# Redesigning a nanobody against an OB-fold protein

Our target is an OB-fold domain-containing protein from Halopseudomonas xinjiangensis.

Here is the target sequence: MPIRPDAEYQEHLKQGQFKLQRSRASGGYLFYPRVLEPATGNTDLEWTDASGLGTIYSVTIIRPKPPAEPYNVALVELDEGPRMMTRIDGIPVDQIRIGTRVKVLITSNEDQHFVVFEPIDNKVQKTP

And here is the starting nanobody, numbered sequentially along its chain: QVQLQESGGGLEQPGGSLRLSCATSGVILFIYEMGWYRQAPGKQRELVATFILGFRKIYADFVEGRFTISRDNAKNTVYLQMNGLRPEDTAVYYCHAALMDPETGRPPSYWGQGTQVTVSS

The two are predicted to dock like this:
């Protein structure tokens, strides 16, 4: 069976492991699993344990037509470098702020595992 | 860039079925929304069904359980299974992908060229 980076990422998440690919050629970390590093064409990528820590870099609030509820789409800048598109949980949509420190939470929907990010410090939730 | 390629449109009878496909290629990172919109002549483009963040599905009310969005991650392809077709479903159906630019946070979007679905009376 051919090895597929997206399936490998899913398998790591199922095991409770948050990992990123790292290029041996550039030393850089990558997100969205792939077979090569786009900037170099390098295929020498390895799965590496990631901290799961990051900072909210940007957030967009999407407000569908009622009765659908608003949701957020955020970019989290991981401490390892890559920016990861995700959802911020644990903060009301009107209170999500750029610069907030967040930590990964592995979760699932049906048979798909994915990550969301939540604030590290509970005081942020109680005191603006 | 993201490139979107639709297929599967055509002419059907009321009550019939069609399956639309949208294959993505190019740089597919940071796609937060991918799905289907439609536009009938003289009307505004409207949402039909979409995936949000790759896992949450949203359907327009007019779908009424007749259409199902699905995906094949191995093929980077999103499908729209359209059952119980009605004449009012006649429209050009567009594949849409919305991205979040990692440098600016701005959400550029891309549209396919569209595929015609015609349901005769």
């Amino acid at each position: 069976m051919p090895i597929r980076p997206d399936a490998e990422y899913q398998e790591h998440l199922k095991q409770g492991q948050f990992k990123l690919q790292r290029s041996r050629a550039s030393g850089g970390y990558l997100f969205y699993p792939r077979v090569l590093e786009p900037a170099t064409g390098n295929t020498d990528l390895e799965w590496t344990d990631a901290s799961g820590l990051g900072t909210i870099y940007s957030v967009t609030i999407i407000r569908p037509k009622p009765p659908a509820e608003p949701y957020n789409v955020a970019l989290v800048e991981l401490d390892e470098g890559p920016r990861m598109m995700t959802r911020i949980d644990g903060i009301p949509v009107d209170q999500i702020r750029i610069g907030t420190r967040v930590k990964v939470l592995i979760t699932s929907n049906e048979d798909q595992h994915f990550v969301v990010f939540e604030p590290i410090d509970n005081k942020v939730q109680k005191t603006p | 860039q993201v490139q979107l390629q639709e297929s599967g449109g055509g002419l059907e009878q009321p009550g019939g079925s069609l399956r639309l496909s949208c294959a993505t290629s190019g740089v597919i990172l940071f796609i937060y929304e991918m799905g289907w919109y439609r536009q009938a002549p003289g009307k505004q483009r409207e949402l039909v069904a979409t995936f949000i963040l790759g896992f949450r599905k949203i359907y327009a009310d007019f779908v009424e359980g007749r259409f199902t969005i699905s995906r094949d991650n191995a093929k980077n392809t999103v499908y729209l299974q359209m059952n119980g077709l009605r004449p009012e479903d006649t429209a050009v159906y567009y594949c849409h992908a919305a991205l979040m630019d990692p440098e600016t946070g701005r959400p550029p979007s891309y549209w396919g060229q569209g595929t015609q679905v015609t349901v005769s009376s």

Every structure and outcome we discuss comes from a structural model, so treat them as plausible predictions that no experiment has checked.

## 1. Positions 29 and 55

We begin by changing the binder's L to G at position 29, in CDR1, and F to L at position 55, in CDR2. Here's the deal with this mutant: it is predicted to bind worse than the starting design, our first baseline. Both substitutions remove hydrophobic bulk, but neither design has a reliable placement on the target, so contacts cannot explain the result. We keep the starting sequence.

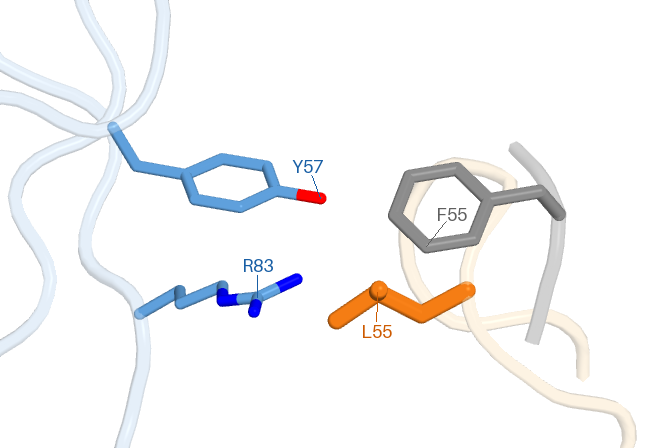
F to L at position 55 near target Y57 and R83, with the old binder laid onto the new pose; in close-ups, old side chains are gray, new ones orange and target residues blue. These views use one predicted model apiece and draw its polar contacts as dashes; only those that persist from model to model count as bonds in the text.

## 2. Positions 30 and 101

Next come F to L at position 30, in CDR1, and D to I at position 101, in CDR3. This mutant loses predicted affinity. It gives up a ring and a negative charge for aliphatic side chains, yet the model still cannot settle on a pose, and the cause stays unclear. The baseline stands.

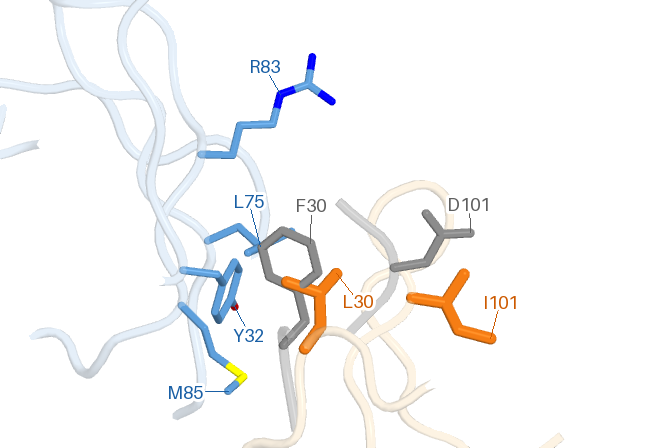
F to L at position 30 and D to I at position 101, with target Y32, L75, R83 and M85.

## 3. Positions 32 and 54

Now we change Y to F at position 32, in CDR1, and G to F at position 54, in CDR2. In the model, this mutant looks like a far better binder than the baseline.

For the first time, we have an interface to read. The binder's F32 rests on target I62, V73 and M85, a nonpolar patch of strand residues that plausibly suits a ring without a hydroxyl. Binder F54 puts a ring where there was no side chain, against target T86, R87, F114 and V116. Both could bury hydrophobic surface, and since they arrive together, we cannot divide the credit. This is our new baseline.

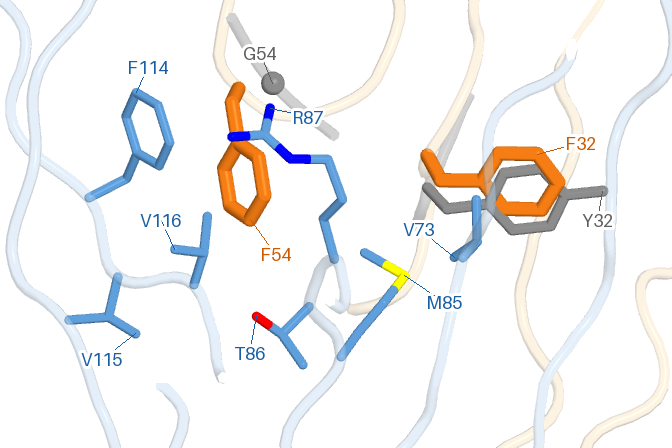
Y to F at position 32 and G to F at position 54, with target V73, M85, T86, R87, F114 and V116.

## 4. Positions 54 and 102

We assess F to H at position 54 with P to Y at position 102, in CDR3; the mutant is predicted to underperform the baseline by a wide margin. It no longer docks convincingly. Histidine is smaller and more polar than phenylalanine, so it may fit poorly against target F114 and V116. Binder P102 hydrogen-bonds to target R83 through its backbone, and without a pose we cannot say what tyrosine does there. We keep neither substitution.

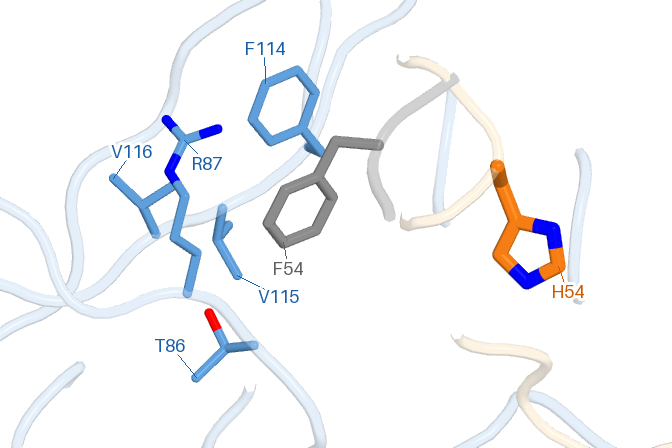
F to H at position 54, laid onto the earlier pose, with target T86, R87, F114 and V116.

## 5. Positions 31 and 53

Take I to L at position 31, in CDR1, and L to K at position 53, in CDR2. The predicted effect on binding is strongly unfavorable. In the baseline, binder I31 only grazes target M85, while L53 sits against target T86; the mutant has no dependable pose. I suspect the lysine, which brings a positive charge close to target R87, though the change in branching at 31 could also matter. The baseline stays.

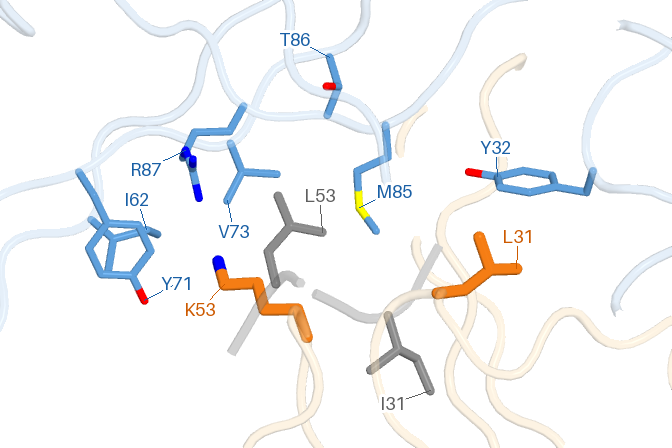
L to K at position 53 and I to L at position 31, with target V73, M85, T86 and R87.

## 6. Positions 54 and 103

After F to R at position 54 and E to P at position 103, in CDR3, the modelled interface is plausibly much less stable. The pose becomes uncertain, and each substitution offers a reason. Arginine replaces a hydrophobic ring with a charge that target R87 could repel. Proline restricts the backbone and removes its amide hydrogen, just where binder E103 makes a backbone hydrogen bond to target Y57. We discard both.

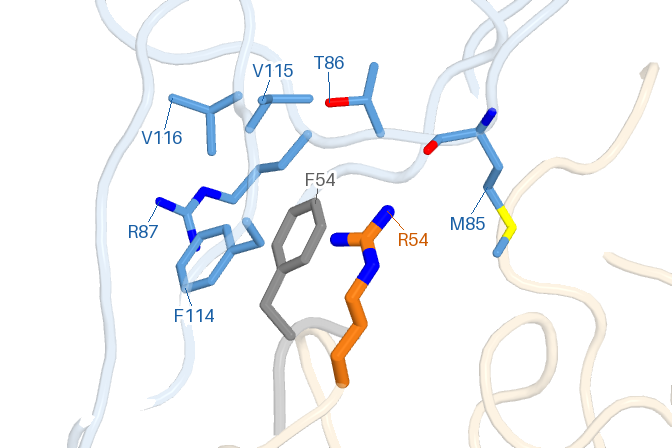
F to R at position 54, laid onto the earlier pose, with target T86, R87, F114 and V116.

## 7. Positions 32 and 53

Here's the deal with F to A at position 32 and L to D at position 53: the mutant is expected to bind far worse. The model cannot place it with confidence. Alanine is probably too short to cover target I62, V73 and M85 as the ring does, and aspartate would be costly to shield from water against target T86. Either could account for the loss, and the baseline is unchanged.

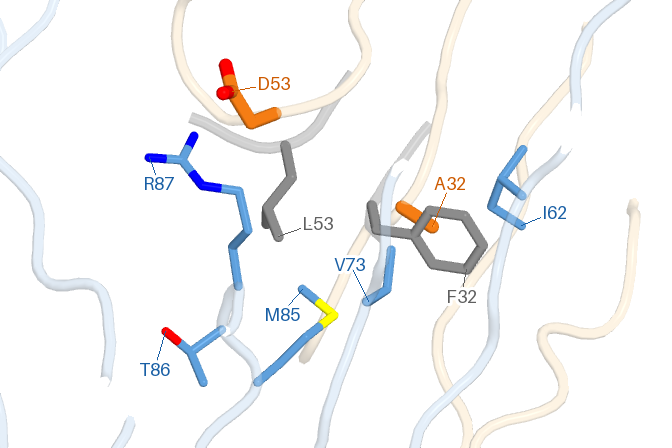
F to A at position 32 and L to D at position 53, laid onto the earlier pose, with target I62, V73, M85 and T86.

## 8. Positions 54 and 105

With F to A at position 54 and G to S at position 105, in CDR3, the binder loses much of its predicted affinity. Again, no clear pose emerges. Binder G105 only brushes target S58, T60 and L75, although serine might crowd them or alter the loop. The simpler inference is that a methyl group cannot replace the ring against target F114 and V116. We stay with the baseline.

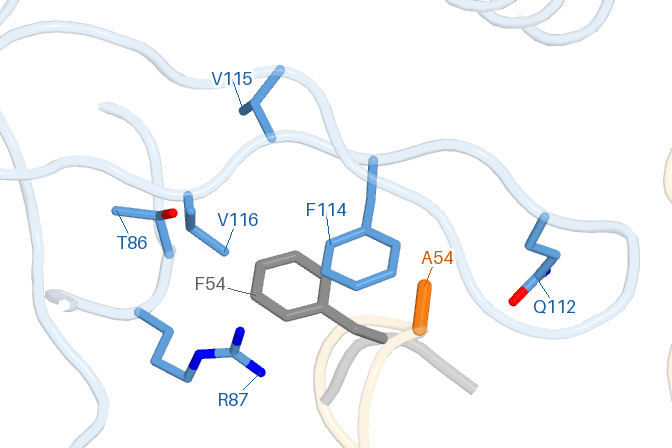
F to A at position 54, with target T86, R87, F114 and V116.

## 9. Positions 30 and 100

The mutant with F to Y at position 30 and M to D at position 100, in CDR3, looks like a far worse binder in the model. In the baseline, binder F30 lies against target Y32, L75 and M85, and binder M100 against target V73, L75 and M85. Putting a hydroxyl and a carboxylate on this largely greasy surface probably costs their hydration with little in return. The pose is lost, and we keep neither.

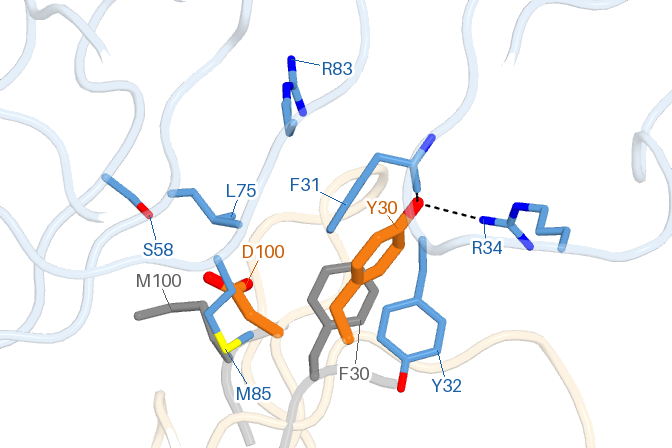
M to D at position 100 and F to Y at position 30, with target Y32, L75, R83 and M85.

## 10. Positions 31 and 103

We assess I to F at position 31 with E to S at position 103; the mutant is computed to fall far short of the baseline. It has no trustworthy pose, and the old contacts say little about why. Binder I31 hardly reaches target M85, and serine could in principle keep E103's backbone bond to target Y57. Perhaps the bulkier ring or the missing charge matters. The baseline holds.

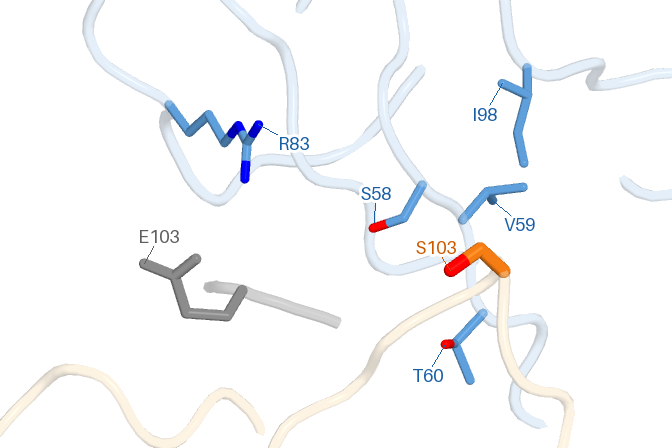
E to S at position 103, laid onto the earlier pose, with target S58, T60 and R83.

## 11. Positions 29 and 102

Now consider L to D at position 29 and P to Y at position 102. The predicted effect on binding is favorable.

Binder D29 touches target Y32, just as leucine did. The visible change is at 102, where tyrosine keeps the backbone bond to target R83, lies against L75, R83 and M85, and hydrogen-bonds to the backbone of M85. A ring with a polar tip seems well suited to strands offering both greasy side chains and backbone partners. Meanwhile, binder L53 picks up target M85, and binder F30 lets go of L75 and M85.

Remember that this tyrosine also appears in mutant 4, which now casts more suspicion on the histidine there. We carry both substitutions into the new baseline.

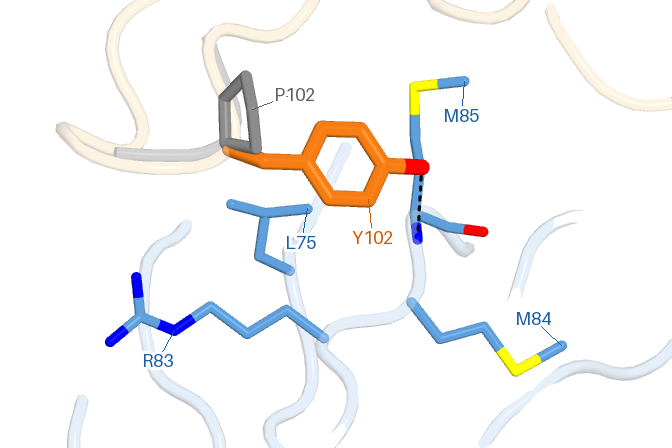
P to Y at position 102, with target L75, R83, M84 and M85.

## 12. Positions 54 and 55

After F to V at position 54 and F to I at position 55, the predicted interface is plausibly far less stable. In the baseline, binder F54 fills its usual site and makes a backbone hydrogen bond to target N109, while F55 leans on target Q112 and F114. The mutant cannot be placed reliably. Both replacements are hydrophobic, so greasiness alone seems insufficient; they may lack the reach, or their branching may strain CDR2. We keep the baseline.

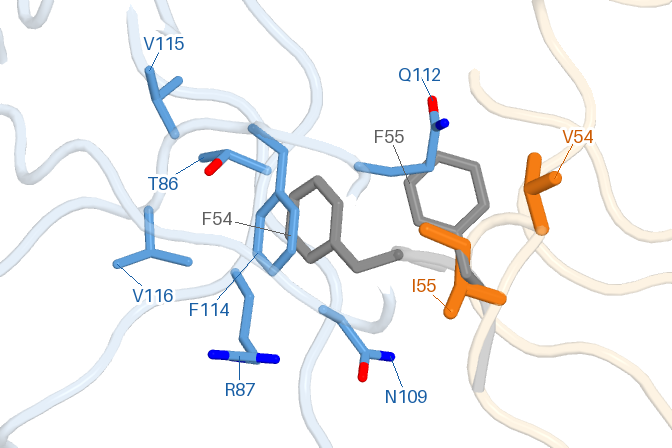
F to V at position 54 and F to I at position 55, laid onto the earlier pose, with target R87, N109, Q112, F114 and V116.

## 13. Positions 53 and 102

So here's the deal with L to I at position 53 and Y to D at position 102: predicted binding is far worse. This time we still have a pose. Binder I53 retains target M85 and T86 and adds V73. Binder D102 makes backbone bonds to target Y57 and R83, but the tyrosine's packing and its bond to M85 are gone.

Elsewhere, binder F30 and M100 pick up target L75 and S58 respectively, G105 hydrogen-bonds to target T60, and framework D61 leaves target P67. Those gains evidently do not compensate, and I would infer that trading the ring for a charge is the main cost. We drop both substitutions.

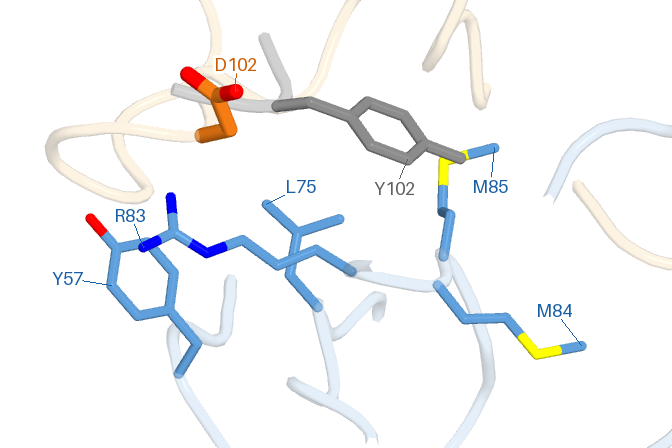
Y to D at position 102, with target Y57, L75, R83 and M85.

## 14. Positions 31 and 53

We return to I to L at position 31 and L to K at position 53, now on the newer baseline. The mutant suffers a large loss of predicted affinity and has no convincing pose. Binder I31 is still marginal, whereas L53 now rests on target M85 as well as T86, an unlikely home for a charge. Repeating the pair does not separate its members, and the baseline stays.

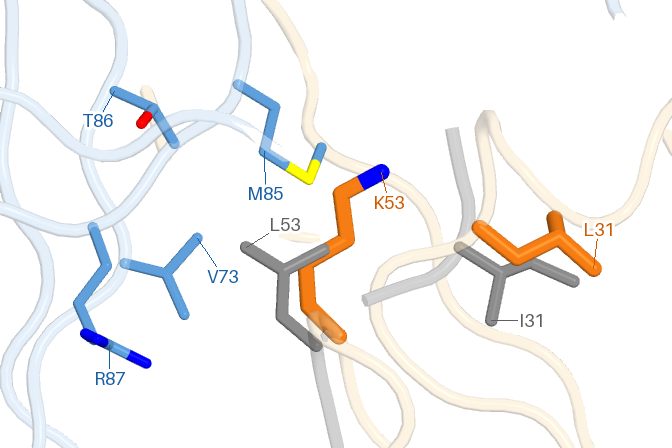
L to K at position 53 and I to L at position 31, with target V73, M85, T86 and R87.

## 15. Positions 29 and 102

With D to T at position 29 and Y to S at position 102, the modelled mutant looks like a worse binder than the baseline. Binder T29 still touches target Y32, but S102 keeps only the backbone bond to target R83. Binder F30 regains target M85 as L53 loses it, and E103 forms a salt bridge with target R83. Even that new charge pair apparently cannot make up for the ring, so we retain D29 and Y102.

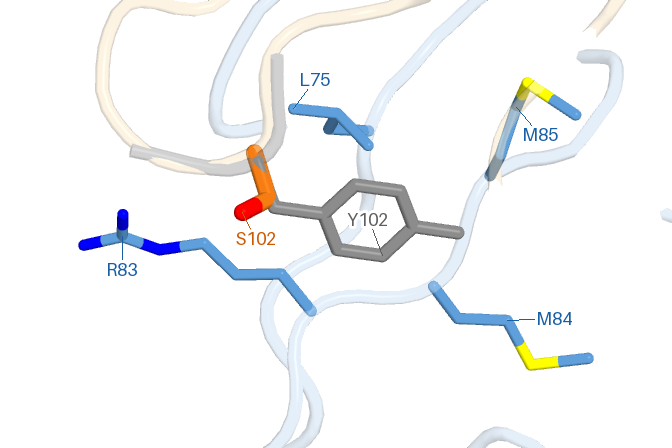
Y to S at position 102, with target L75, R83, M84 and M85.

## 16. Positions 32 and 102

We assess F to S at position 32 with Y to L at position 102; the mutant is expected to underperform the baseline badly. Binder S32 leaves target I62, V73 and M85 and merely grazes Y71. Binder L102 reaches only target L75 and loses the hydrogen bonds to R83 and M85. Binder D29 and F54 also slip off target Y32 and V116, respectively. Removing rings from both sides of target M85 probably loosens the whole fit. Neither substitution goes forward.

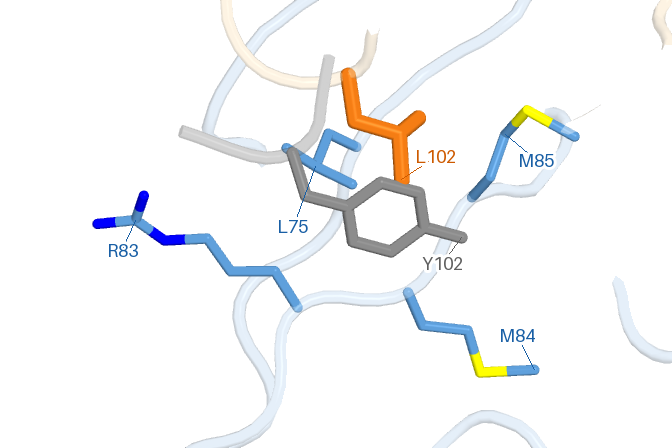
Y to L at position 102, with target L75, R83, M84 and M85.

## 17. Positions 31 and 53

Next are I to D at position 31 and L to P at position 53. The computed effect on binding is strongly unfavorable, and the pose is no longer credible. Aspartate puts a charge near target M85, while proline could bend CDR2 and forfeit the leucine's contacts with target M85 and T86. We cannot tell which matters more, and we keep the baseline.

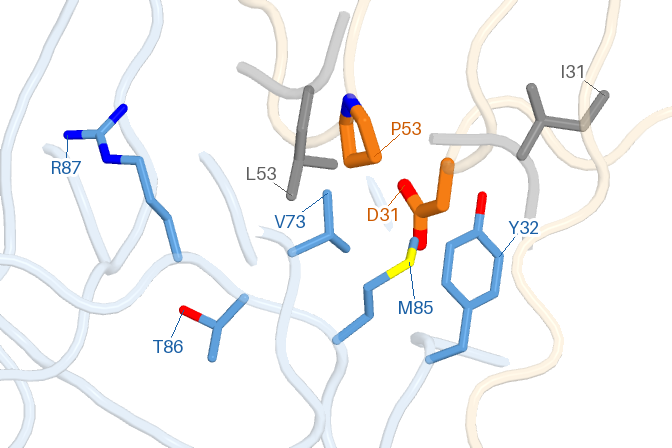
L to P at position 53 and I to D at position 31, with target V73, M85, T86 and R87.

## 18. Positions 55 and 107

After F to N at position 55 and P to V at position 107, in CDR3, the modelled interface is plausibly more stable. Binder N55 gives up the ring's contact with target F114 and only skims Q112. Binder V107 settles against target T60, which proline hardly touched, and E33 gains a hydrogen bond to target Y71. On the other side of the ledger, binder F32 loses target I62 and F54 loses T86.

Valine may fit better against the threonine's methyl group, or free the loop, but these mixed changes do not fully explain the gain. They do suggest that the ring at 55 is dispensable, which points to position 54 as a likely problem in mutant 12. We keep both substitutions.

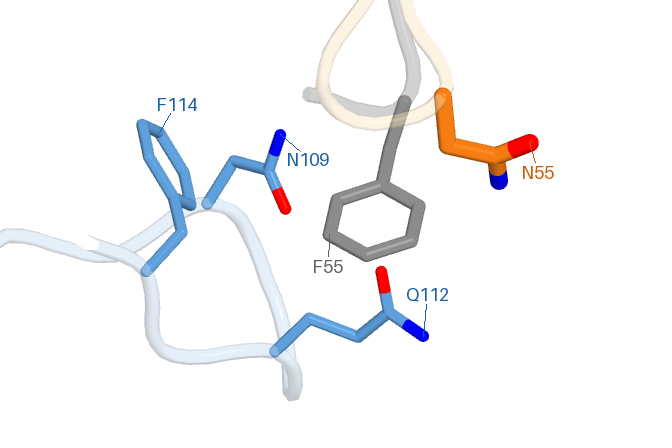
F to N at position 55, with target N109, Q112 and F114.

## What this target wants from a binder

Mutant 18 is our best design overall, with a confidently modelled interface and far better predicted binding than the start. It carries D29, F32, F54, N55, Y102 and V107.

Here is its sequence: QVQLQESGGGLEQPGGSLRLSCATSGVIDFIFEMGWYRQAPGKQRELVATFILFNRKIYADFVEGRFTISRDNAKNTVYLQMNGLRPEDTAVYYCHAALMDYETGRVPSYWGQGTQVTVSS

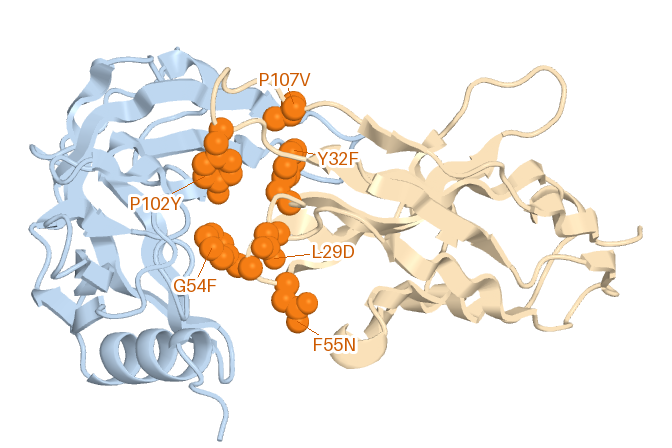
The whole final complex, with the target pale blue, the binder pale orange and side chains that differ from the start as orange spheres.

The predictions favor hydrophobic cover over the target's strands around V73, L75 and M85. The binder supplies it with phenylalanine at 32, leucine at 53, methionine at 100 and tyrosine at 102, which also hydrogen-bonds to target Y32 and the backbone of M85. They also favor phenylalanine at binder position 54, against target R87, F114 and V116.

Around that core, the binder's backbone at 54, 102 and 103 bonds to target N109, R83 and Y57. Binder E33, I52 and I58 engage target Y71, while F30 meets target Y32 and V107 meets target T60. Positions 29 and 55 appear to accept polar side chains.

What should you avoid? The predictions disfavor mutants that shrink the rings at binder positions 32, 54 or 102, put a charge at 53, 54, 100 or 102, or put proline at 53 or 103. Every mutant that alters I31 also fares poorly, despite its slight contact. Since all these substitutions come in pairs, treat each single-position rule as an inference.